The starting design is a nanobody (VHH) that sits against helices of its target, a TFIIS central domain-containing protein from Amniota. All structures and binding changes described here are computed, and none is measured in the lab.

Target sequence: MRRHLDPEVACLAKEVRTEWKTFFEKHLDRPSIEVRSDPKTESFRKNAQKLLSEALELKMDHLLVENIERETFHLCSRLINGPYRRTVRALVFTLKHRAEIREQVKSGALPVGTFVQTHKK

Starting design: EVQLVESGGGVVQPGGSLRLSCAASGSTSGIADEYWYRQAAGIERELIATIEEDGTINYVDSVKGRFTISRDNSENTMYLQMNSLRAEDTGLYYCAAFYASDDSIGEYWGQGTLVTVSS

The predicted pose of the binder on its target:
Amino acid sequence: MRRHLDPEVACLAKEVRTEWKTFFEKHLDRPSIEVRSDPKTESFRKNAQKLLSEALELKMDHLLVENIERETFHLCSRLINGPYRRTVRALVFTLKHRAEIREQVKSGALPVGTFVQTHKK
Amino acid sequence: EVQLVESGGGVVQPGGSLRLSCAASGSTSGIADEYWYRQAAGIERELIATIEEDGTINYVDSVKGRFTISRDNSENTMYLQMNSLRAEDTGLYYCAAFYASDDSIGEYWGQGTLVTVSS
Repeated sequence: MRRHLDPEVACLAKEVRTEWKTFFEKHLDRPSIEVRSDPKTESFRKNAQKLLSEALELKMDHLLVENIERETFHLCSRLINGPYRRTVRALVFTLKHRAEIREQVKSGALPVGTFVQTHKK
Repeated sequence: EVQLVESGGGVVQPGGSLRLSCAASGSTSGIADEYWYRQAAGIERELIATIEEDGTINYVDSVKGRFTISRDNSENTMYLQMNSLRAEDTGLYYCAAFYASDDSIGEYWGQGTLVTVSS
């Protein structure tokens, strides 16, 4: 029996592997790495961080805001694509309207990787 | 750029009805999800109704059965039909939209329209 590979299923599979890589990068003390990105991608990610920061009631440069966005970006193959935008939308919506979840994310009781994974679209 | 403008607010008696409009202009093809919020004096702004990109609609319990959200894509306008209005529905009503296209992501807000329910 043959099955068409759903792009969302492929993104989910990459999520698990990317979560481990992101954990390594977050917990390693390494020098700043200059990542070349076009101005459009940079602007897009900055706007996503702004949305997340407003939902968390934190500054845009807060580590938590950066980690959530970075995890989302990595989960979606480091592309500004449909899954990336739908996932950012789902994360922002939950953080704005589910106060219990917001506080669990802010306190660390709900790890960033798990939070992003459960909202991936 | 997207701009949202609410209209249709006013003064109405308890039990009355109002229809709010949220007209979107600019690069509207990227509007994915749309929302209605309200804010009464001294209370935090409250989400009351949503239309998601796939057409899924949600309401908070306090308005369910009384309010109906809808969207007319040909006019780029979202509506909130408010029936059986109560004094506690008094407040400033905002529309908001989650914008997501291949080129940008953002959230846009209107300035609000005032609804007053009083006898």

Numbering runs sequentially along each chain and follows no antibody scheme. The binder's CDR3 loop lays I105 in a largely nonpolar patch of the target, with F98 nearby. Binder Y35 and L47 rest on target F93, and binder Y37 hydrogen-bonds to target H97. Salt bridges link binder D33 and E52 to target R89, binder D103 to target K40, and binder E107 to target K96.

Each trial mutates the reference, meaning the best design so far, and is compared with it.

## Trial 1

Binder E52 in CDR2 pairs with target R89, and binder F98 lies against target L51 and R89. What does E52W/F98L do?

Prediction: The variant is expected to be a much weaker binder. It cannot be placed reliably on the target, so its contacts are unknown. Losing the charge, adding a bulky tryptophan or removing the phenyl ring could each contribute.

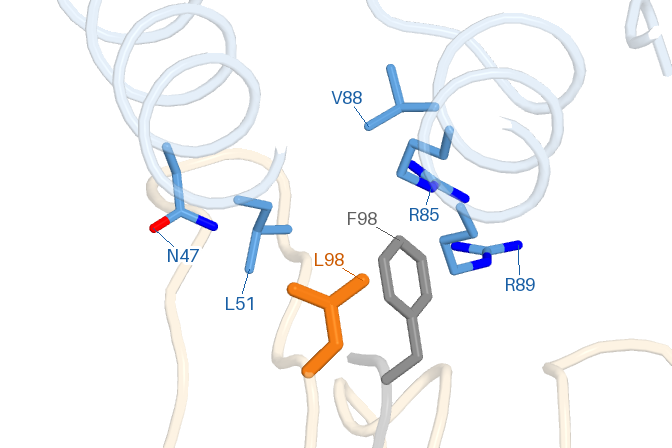
Binder mutation F98L, with the old side chain in gray, the new one in orange, and target N47, L51, R85, V88 and R89 in blue. These views use one predicted model apiece and draw its polar contacts as dashes; the text counts only contacts that most of the models share.

## Trial 2

Binder N58 in CDR2 has no lasting contact with the target. How does N58H fare?

Prediction: The modelled interface is essentially unchanged, and the reference stays. Histidine also fails to engage the target, which probably explains the indifference.

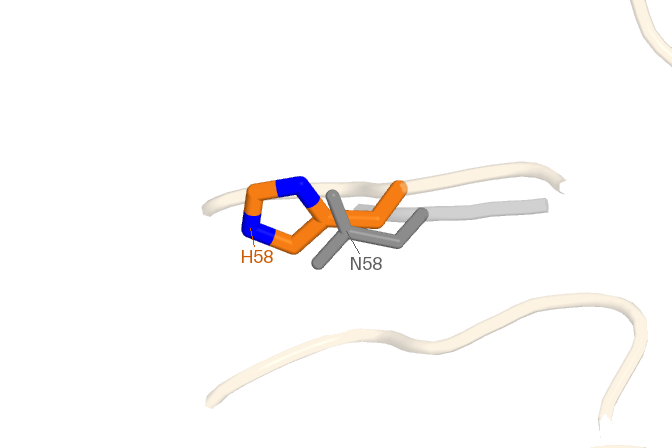
Binder mutation N58H, with no target residue near enough to draw.

## Trial 3

In CDR3, binder D103 forms a salt bridge with target K40, while binder S104 grazes target F44. What follows from D103K/S104I?

Prediction: The pair is predicted to destabilize the complex, and no dependable arrangement emerges. A lysine facing target K40 would turn attraction into repulsion, although the isoleucine may also play a part.

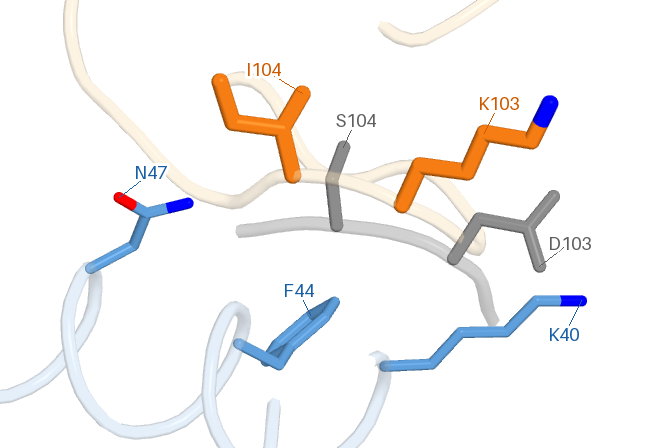
Binder mutations D103K/S104I beside target K40, F44 and N47.

## Trial 4

Binder Y35 in CDR1 rests on target F93, and binder A100 in CDR3 touches target R85. What is the effect of Y35I/A100D?

Prediction: The modelled interface improves, and this variant becomes the reference. D100 forms salt bridges with target R85 and R89, while I35 makes no regular contact. Binder A32 now touches target R89, binder E53 pairs with that arginine, and binder E52 pairs with target K121. Binder F98 leaves target L51. An acid between arginines is a plausible source of the gain, but neither mutation is tested alone here.

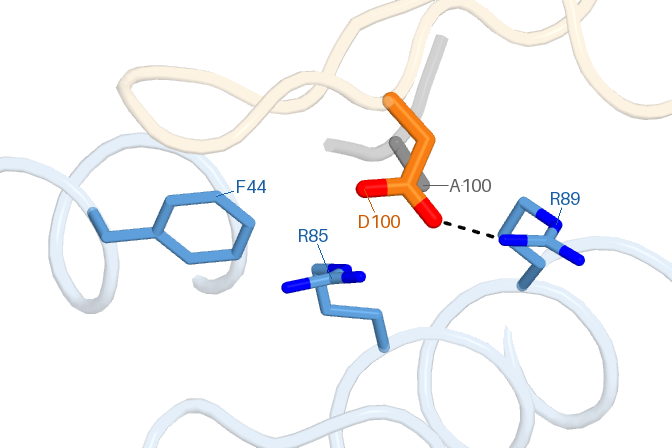
Binder mutation A100D with target F44, R85 and R89.

## Trial 5

Binder A32 in CDR1 touches target R89, and binder I105 sits among target F44, N47, A48, L51 and V88. How does the complex respond to A32Y/I105M?

Prediction: These mutations are predicted to destabilize it greatly, leaving no trustworthy placement. Tyrosine may be too bulky beside target R89, but this trial cannot separate its effect from that of methionine.

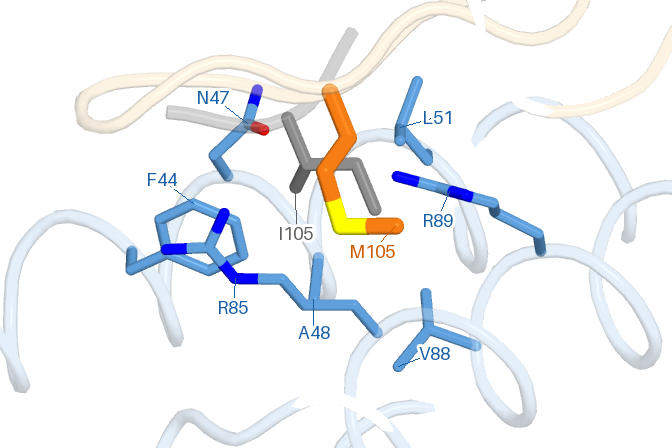
Binder mutation I105M among target F44, N47, A48, L51, R85, V88 and R89.

## Trial 6

Binder D100 bridges target R85 and R89. What happens with D100S?

Prediction: A far weaker binder is expected, with no well-defined position on the target. Serine is small and polar but uncharged, so this single mutation suggests that the arginines favor a negative charge here.

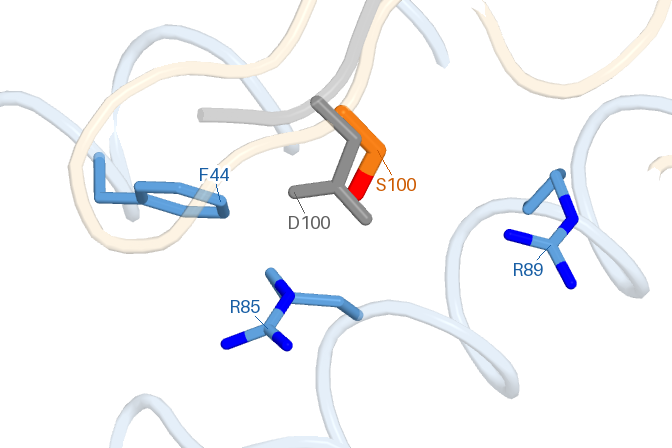
Binder mutation D100S near target F44, R85 and R89.

## Trial 7

Binder I35 has no regular partner, and binder I105 occupies the patch around target F44 and V88. What does I35Y/I105M bring?

Prediction: The variant is expected to be a stronger binder and becomes the reference, now A100D/I105M relative to the start. Y35 regains target F93. M105 lies against target F44, R85, V88 and R89, with a backbone hydrogen bond to target N47. Binder F98 returns to target L51, and binder D102 pairs with target R85.

Restored aromatic packing and a flexible, unbranched methionine may both help. Since M105 is acceptable here, suspicion in trial 5 shifts toward Y32, although position 35 also differs.

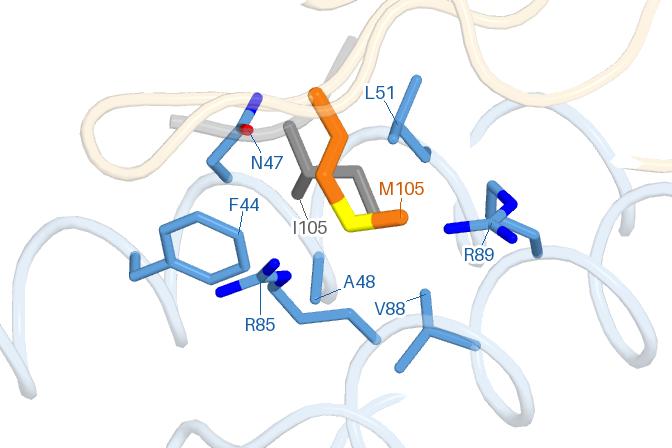
Binder mutation I105M with target F44, N47, A48, L51, R85, V88 and R89.

## Trial 8

Binder E53 in CDR2 forms a salt bridge with target R89, as binder D102 in CDR3 does with target R85. How does E53I/D102E compare?

Prediction: The modelled interface deteriorates sharply. I53 only brushes target R89, and E102 only skims target K40, F44 and R85. Binder M105 trades target R89 for A48, and binder E52 parts from target K121. The lost salt bridges are the likely cause, with each mutation's share unresolved.

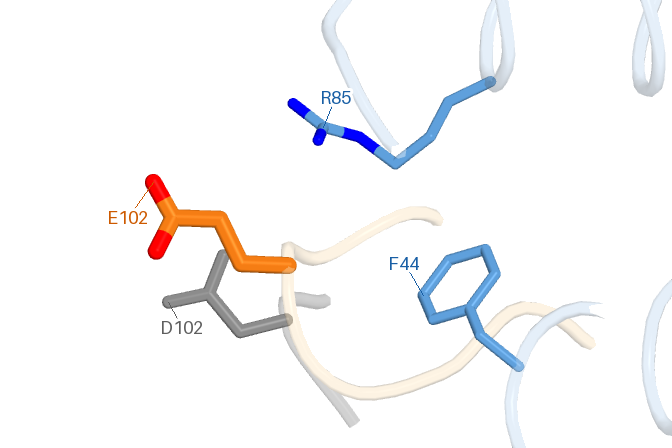
Binder mutation D102E beside target F44 and R85.

## Trial 9

Binder E107 in CDR3 pairs with target K96. What does E107R do?

Prediction: It is predicted to destabilize the complex severely. R107 still touches target K96, but repulsion between positive charges probably replaces the attraction. Binder E52 also loses target K121, binder F98 loses a contact with target V92, and binder M105 shifts from target R89 to A48.

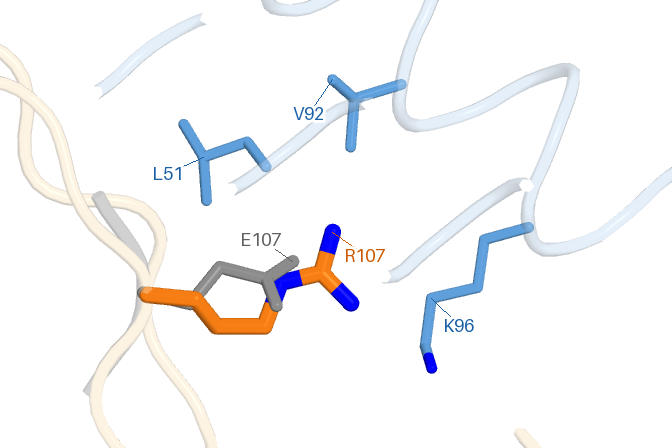
Binder mutation E107R with target L51, V92 and K96, the old binder overlaid on the new pose.

## Trial 10

Binder A32 offers a methyl group to target R89. What comes of A32L?

Prediction: The mutation is predicted to stabilize the complex and joins the reference. L32 touches the same arginine, and binder M105 gains target A48. The binder gives up contacts from E52 to target K121 and F98 to target V92, plus the salt bridge from D100 to target R89. These changes do not readily explain the gain, though leucine may cover the arginine's nonpolar stem more fully.

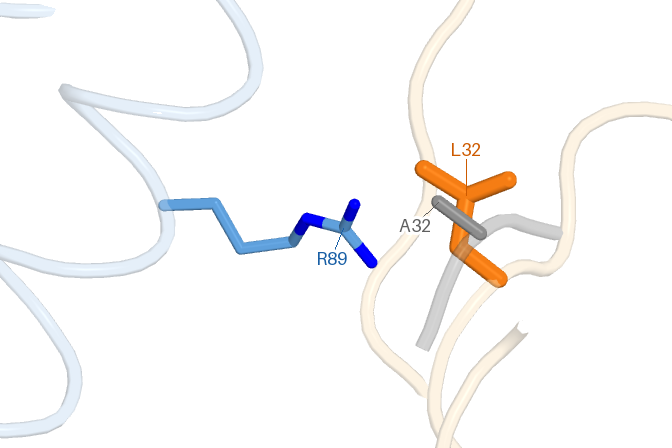
Binder mutation A32L next to target R89.

## Trial 11

In this reference, binder D102 meets target R85 through a backbone hydrogen bond. How does D102E fare alone?

Prediction: Expected binding is about the same, and the mutation is not kept. E102 preserves both the charge and the hydrogen bond. This points toward E53I as the main problem in trial 8, though the reference has since changed.

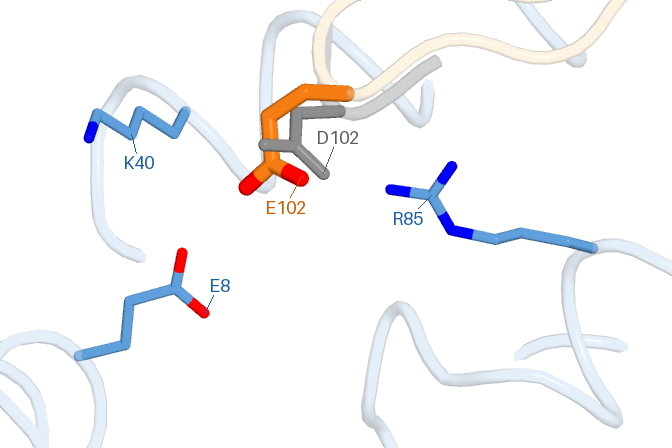
Binder mutation D102E with target E8, K40 and R85.

## Trial 12

Binder E107 still forms its salt bridge with target K96. What is the effect of E107M?

Prediction: The variant is expected to be a much weaker binder. M107 finds no lasting partner. Because a neutral residue is costly as well as a positive one, the salt bridge itself appears to matter.

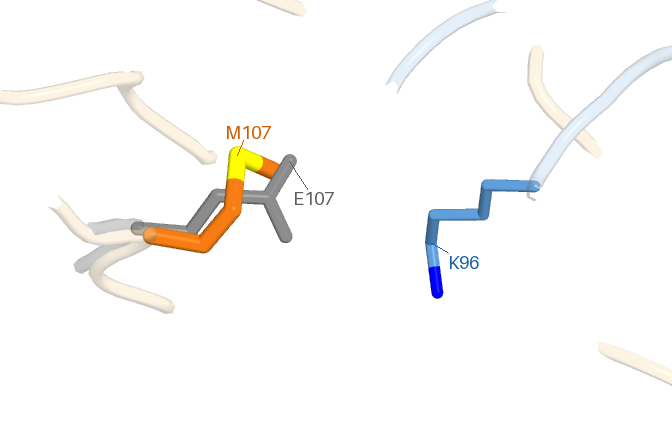
Binder mutation E107M beside target K96.

## Trial 13

Binder D100 pairs with target R85. Binder M105 contacts target F44, A48, L51, R85 and V88 and has a backbone hydrogen bond to target N47. What happens with D100A/M105I?

Prediction: The modelled interface deteriorates greatly when these starting residues return. A100 touches target R85 without a salt bridge, and I105 occupies the patch without the hydrogen bond. Binder E53 loses its pairing with target R89, while binder F98 gains target V92. The lost polar interactions probably outweigh the packing that remains, which supports D100 and M105 as a pair.

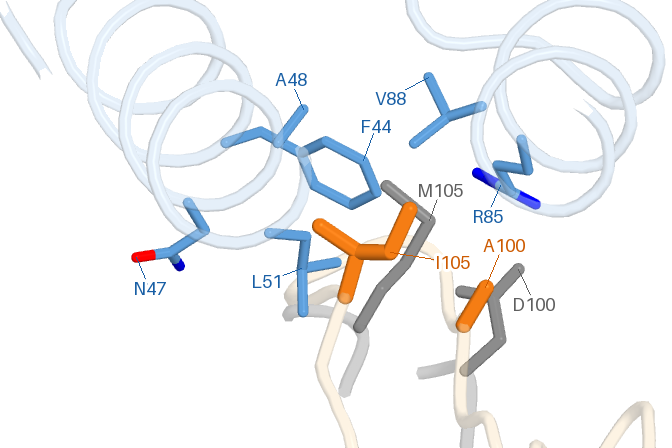
Binder mutations D100A/M105I among target F44, N47, A48, L51, R85 and V88.

## Trial 14

Binder E53 pairs with target R89, and binder S104 lightly touches target F44 and N47. What does E53I/S104V change?

Prediction: A weaker binder is expected. I53 makes no sustained contact, while V104 stays as peripheral as the serine. The missing salt bridge is the likelier cause, consistent with trial 8, although E53I is not isolated.

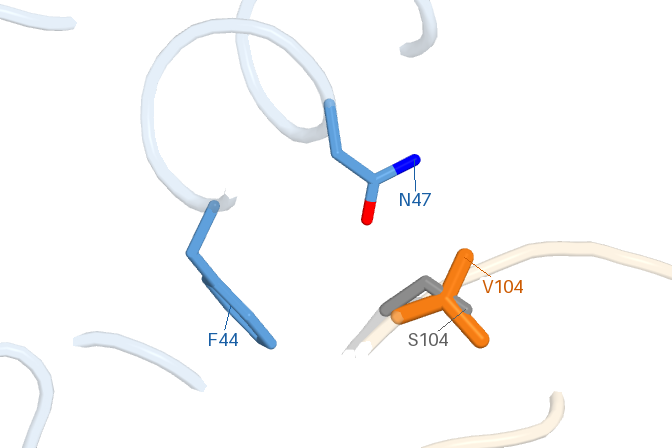
Binder mutation S104V near target F44 and N47.

## Trial 15

Binder E53 and E107 pair with target R89 and K96, respectively. How does the complex respond to E53I/E107M?

Prediction: The mutations are predicted to destabilize it strongly, and the binder's position becomes uncertain. E107M alone already carries a large penalty, so this says little more about position 53.

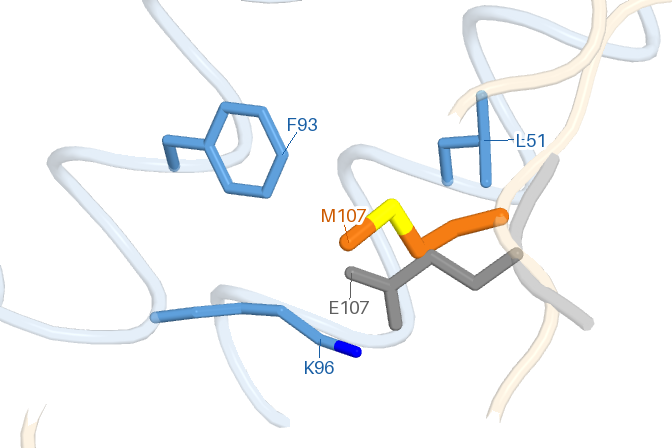
Binder mutation E107M with target L51, F93 and K96.

## Trial 16

Binder L32 lies against target R89, and binder E107 pairs with target K96. What follows from L32Y/E107K?

Prediction: The variant is expected to be a far weaker binder, with no reliable structure to inspect. Lysine probably repels target K96, as arginine seems to in trial 9. Y32 again appears in a poor variant, but its own effect remains unknown.

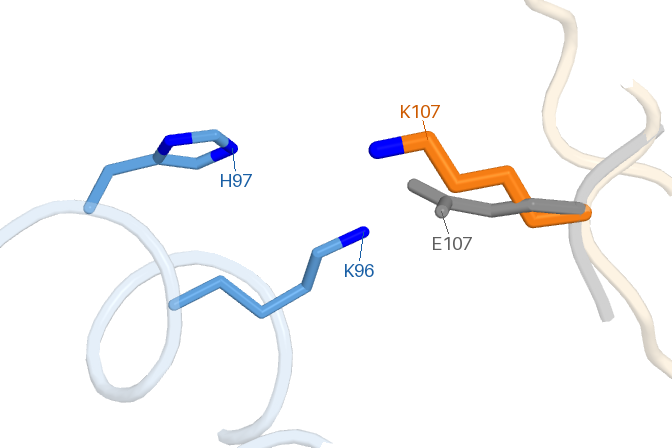
Binder mutation E107K with target K96 and H97, the variant overlaid on the earlier design's pose.

## Trial 17

Binder E52 now has no regular target contact, and binder D102 has its backbone hydrogen bond to target R85. What does E52D/D102E do?

Prediction: The modelled interface holds roughly level, and the reference stays. D52 remains unengaged and E102 keeps the hydrogen bond, so the length of these acids seems to matter little.

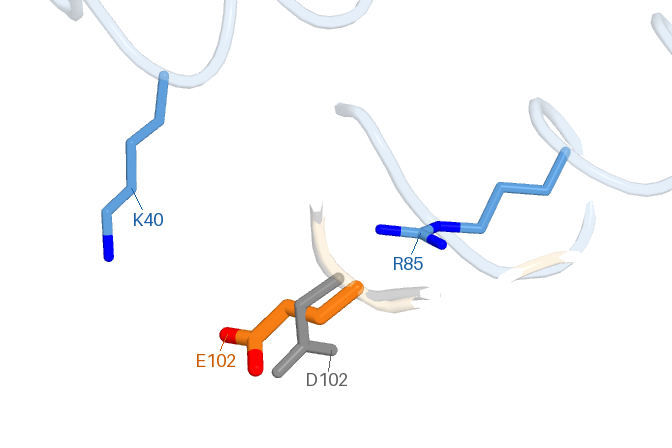
Binder mutation D102E near target K40 and R85.

## What the predictions favor

The best design is the one from trial 10, carrying A32L/A100D/I105M. It is expected to be a much stronger binder than the starting design, and its interface is modelled with confidence.

Final design: EVQLVESGGGVVQPGGSLRLSCAASGSTSGILDEYWYRQAAGIERELIATIEEDGTINYVDSVKGRFTISRDNSENTMYLQMNSLRAEDTGLYYCAAFYDSDDSMGEYWGQGTLVTVSS

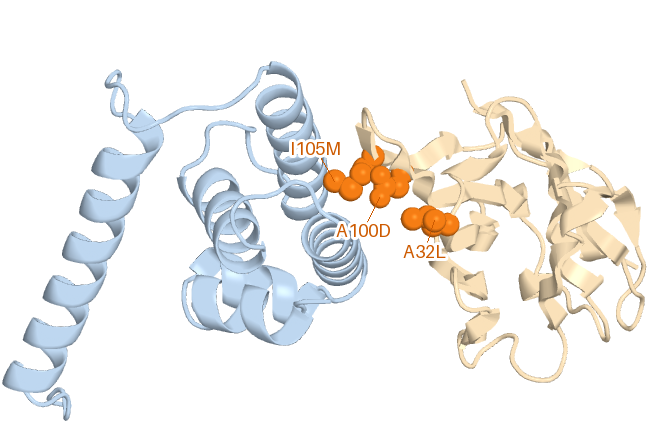
The whole final complex, with the target in pale blue, the binder in pale orange and the side chains of A32L/A100D/I105M as orange spheres.

The predictions favor a binder that meets this target's positive residues with acids: D100 at target R85, E107 at target K96, and D33 and E53 at target R89. Single mutations support D100 and E107 most directly. The case for E53 rests on paired mutations, and that for D33 on its modelled contacts.

Nonpolar packing completes the favored interface. It places leucine at binder position 32 against target R89, methionine at 105 in the patch around target F44 and V88, and phenylalanine at 98 against target L51 and R89. Binder Y35, Y37, L47 and T50 together cover target F93 and H97.

The modest swaps tried at binder positions 52, 58 and 102 offer no predicted gain. The predictions argue against neutralizing binder D100 and against neutralizing or reversing E107. More tentatively, since each comes with a second mutation, they also disfavor tyrosine at 32 and the mutations E52W, E53I, F98L and D103K.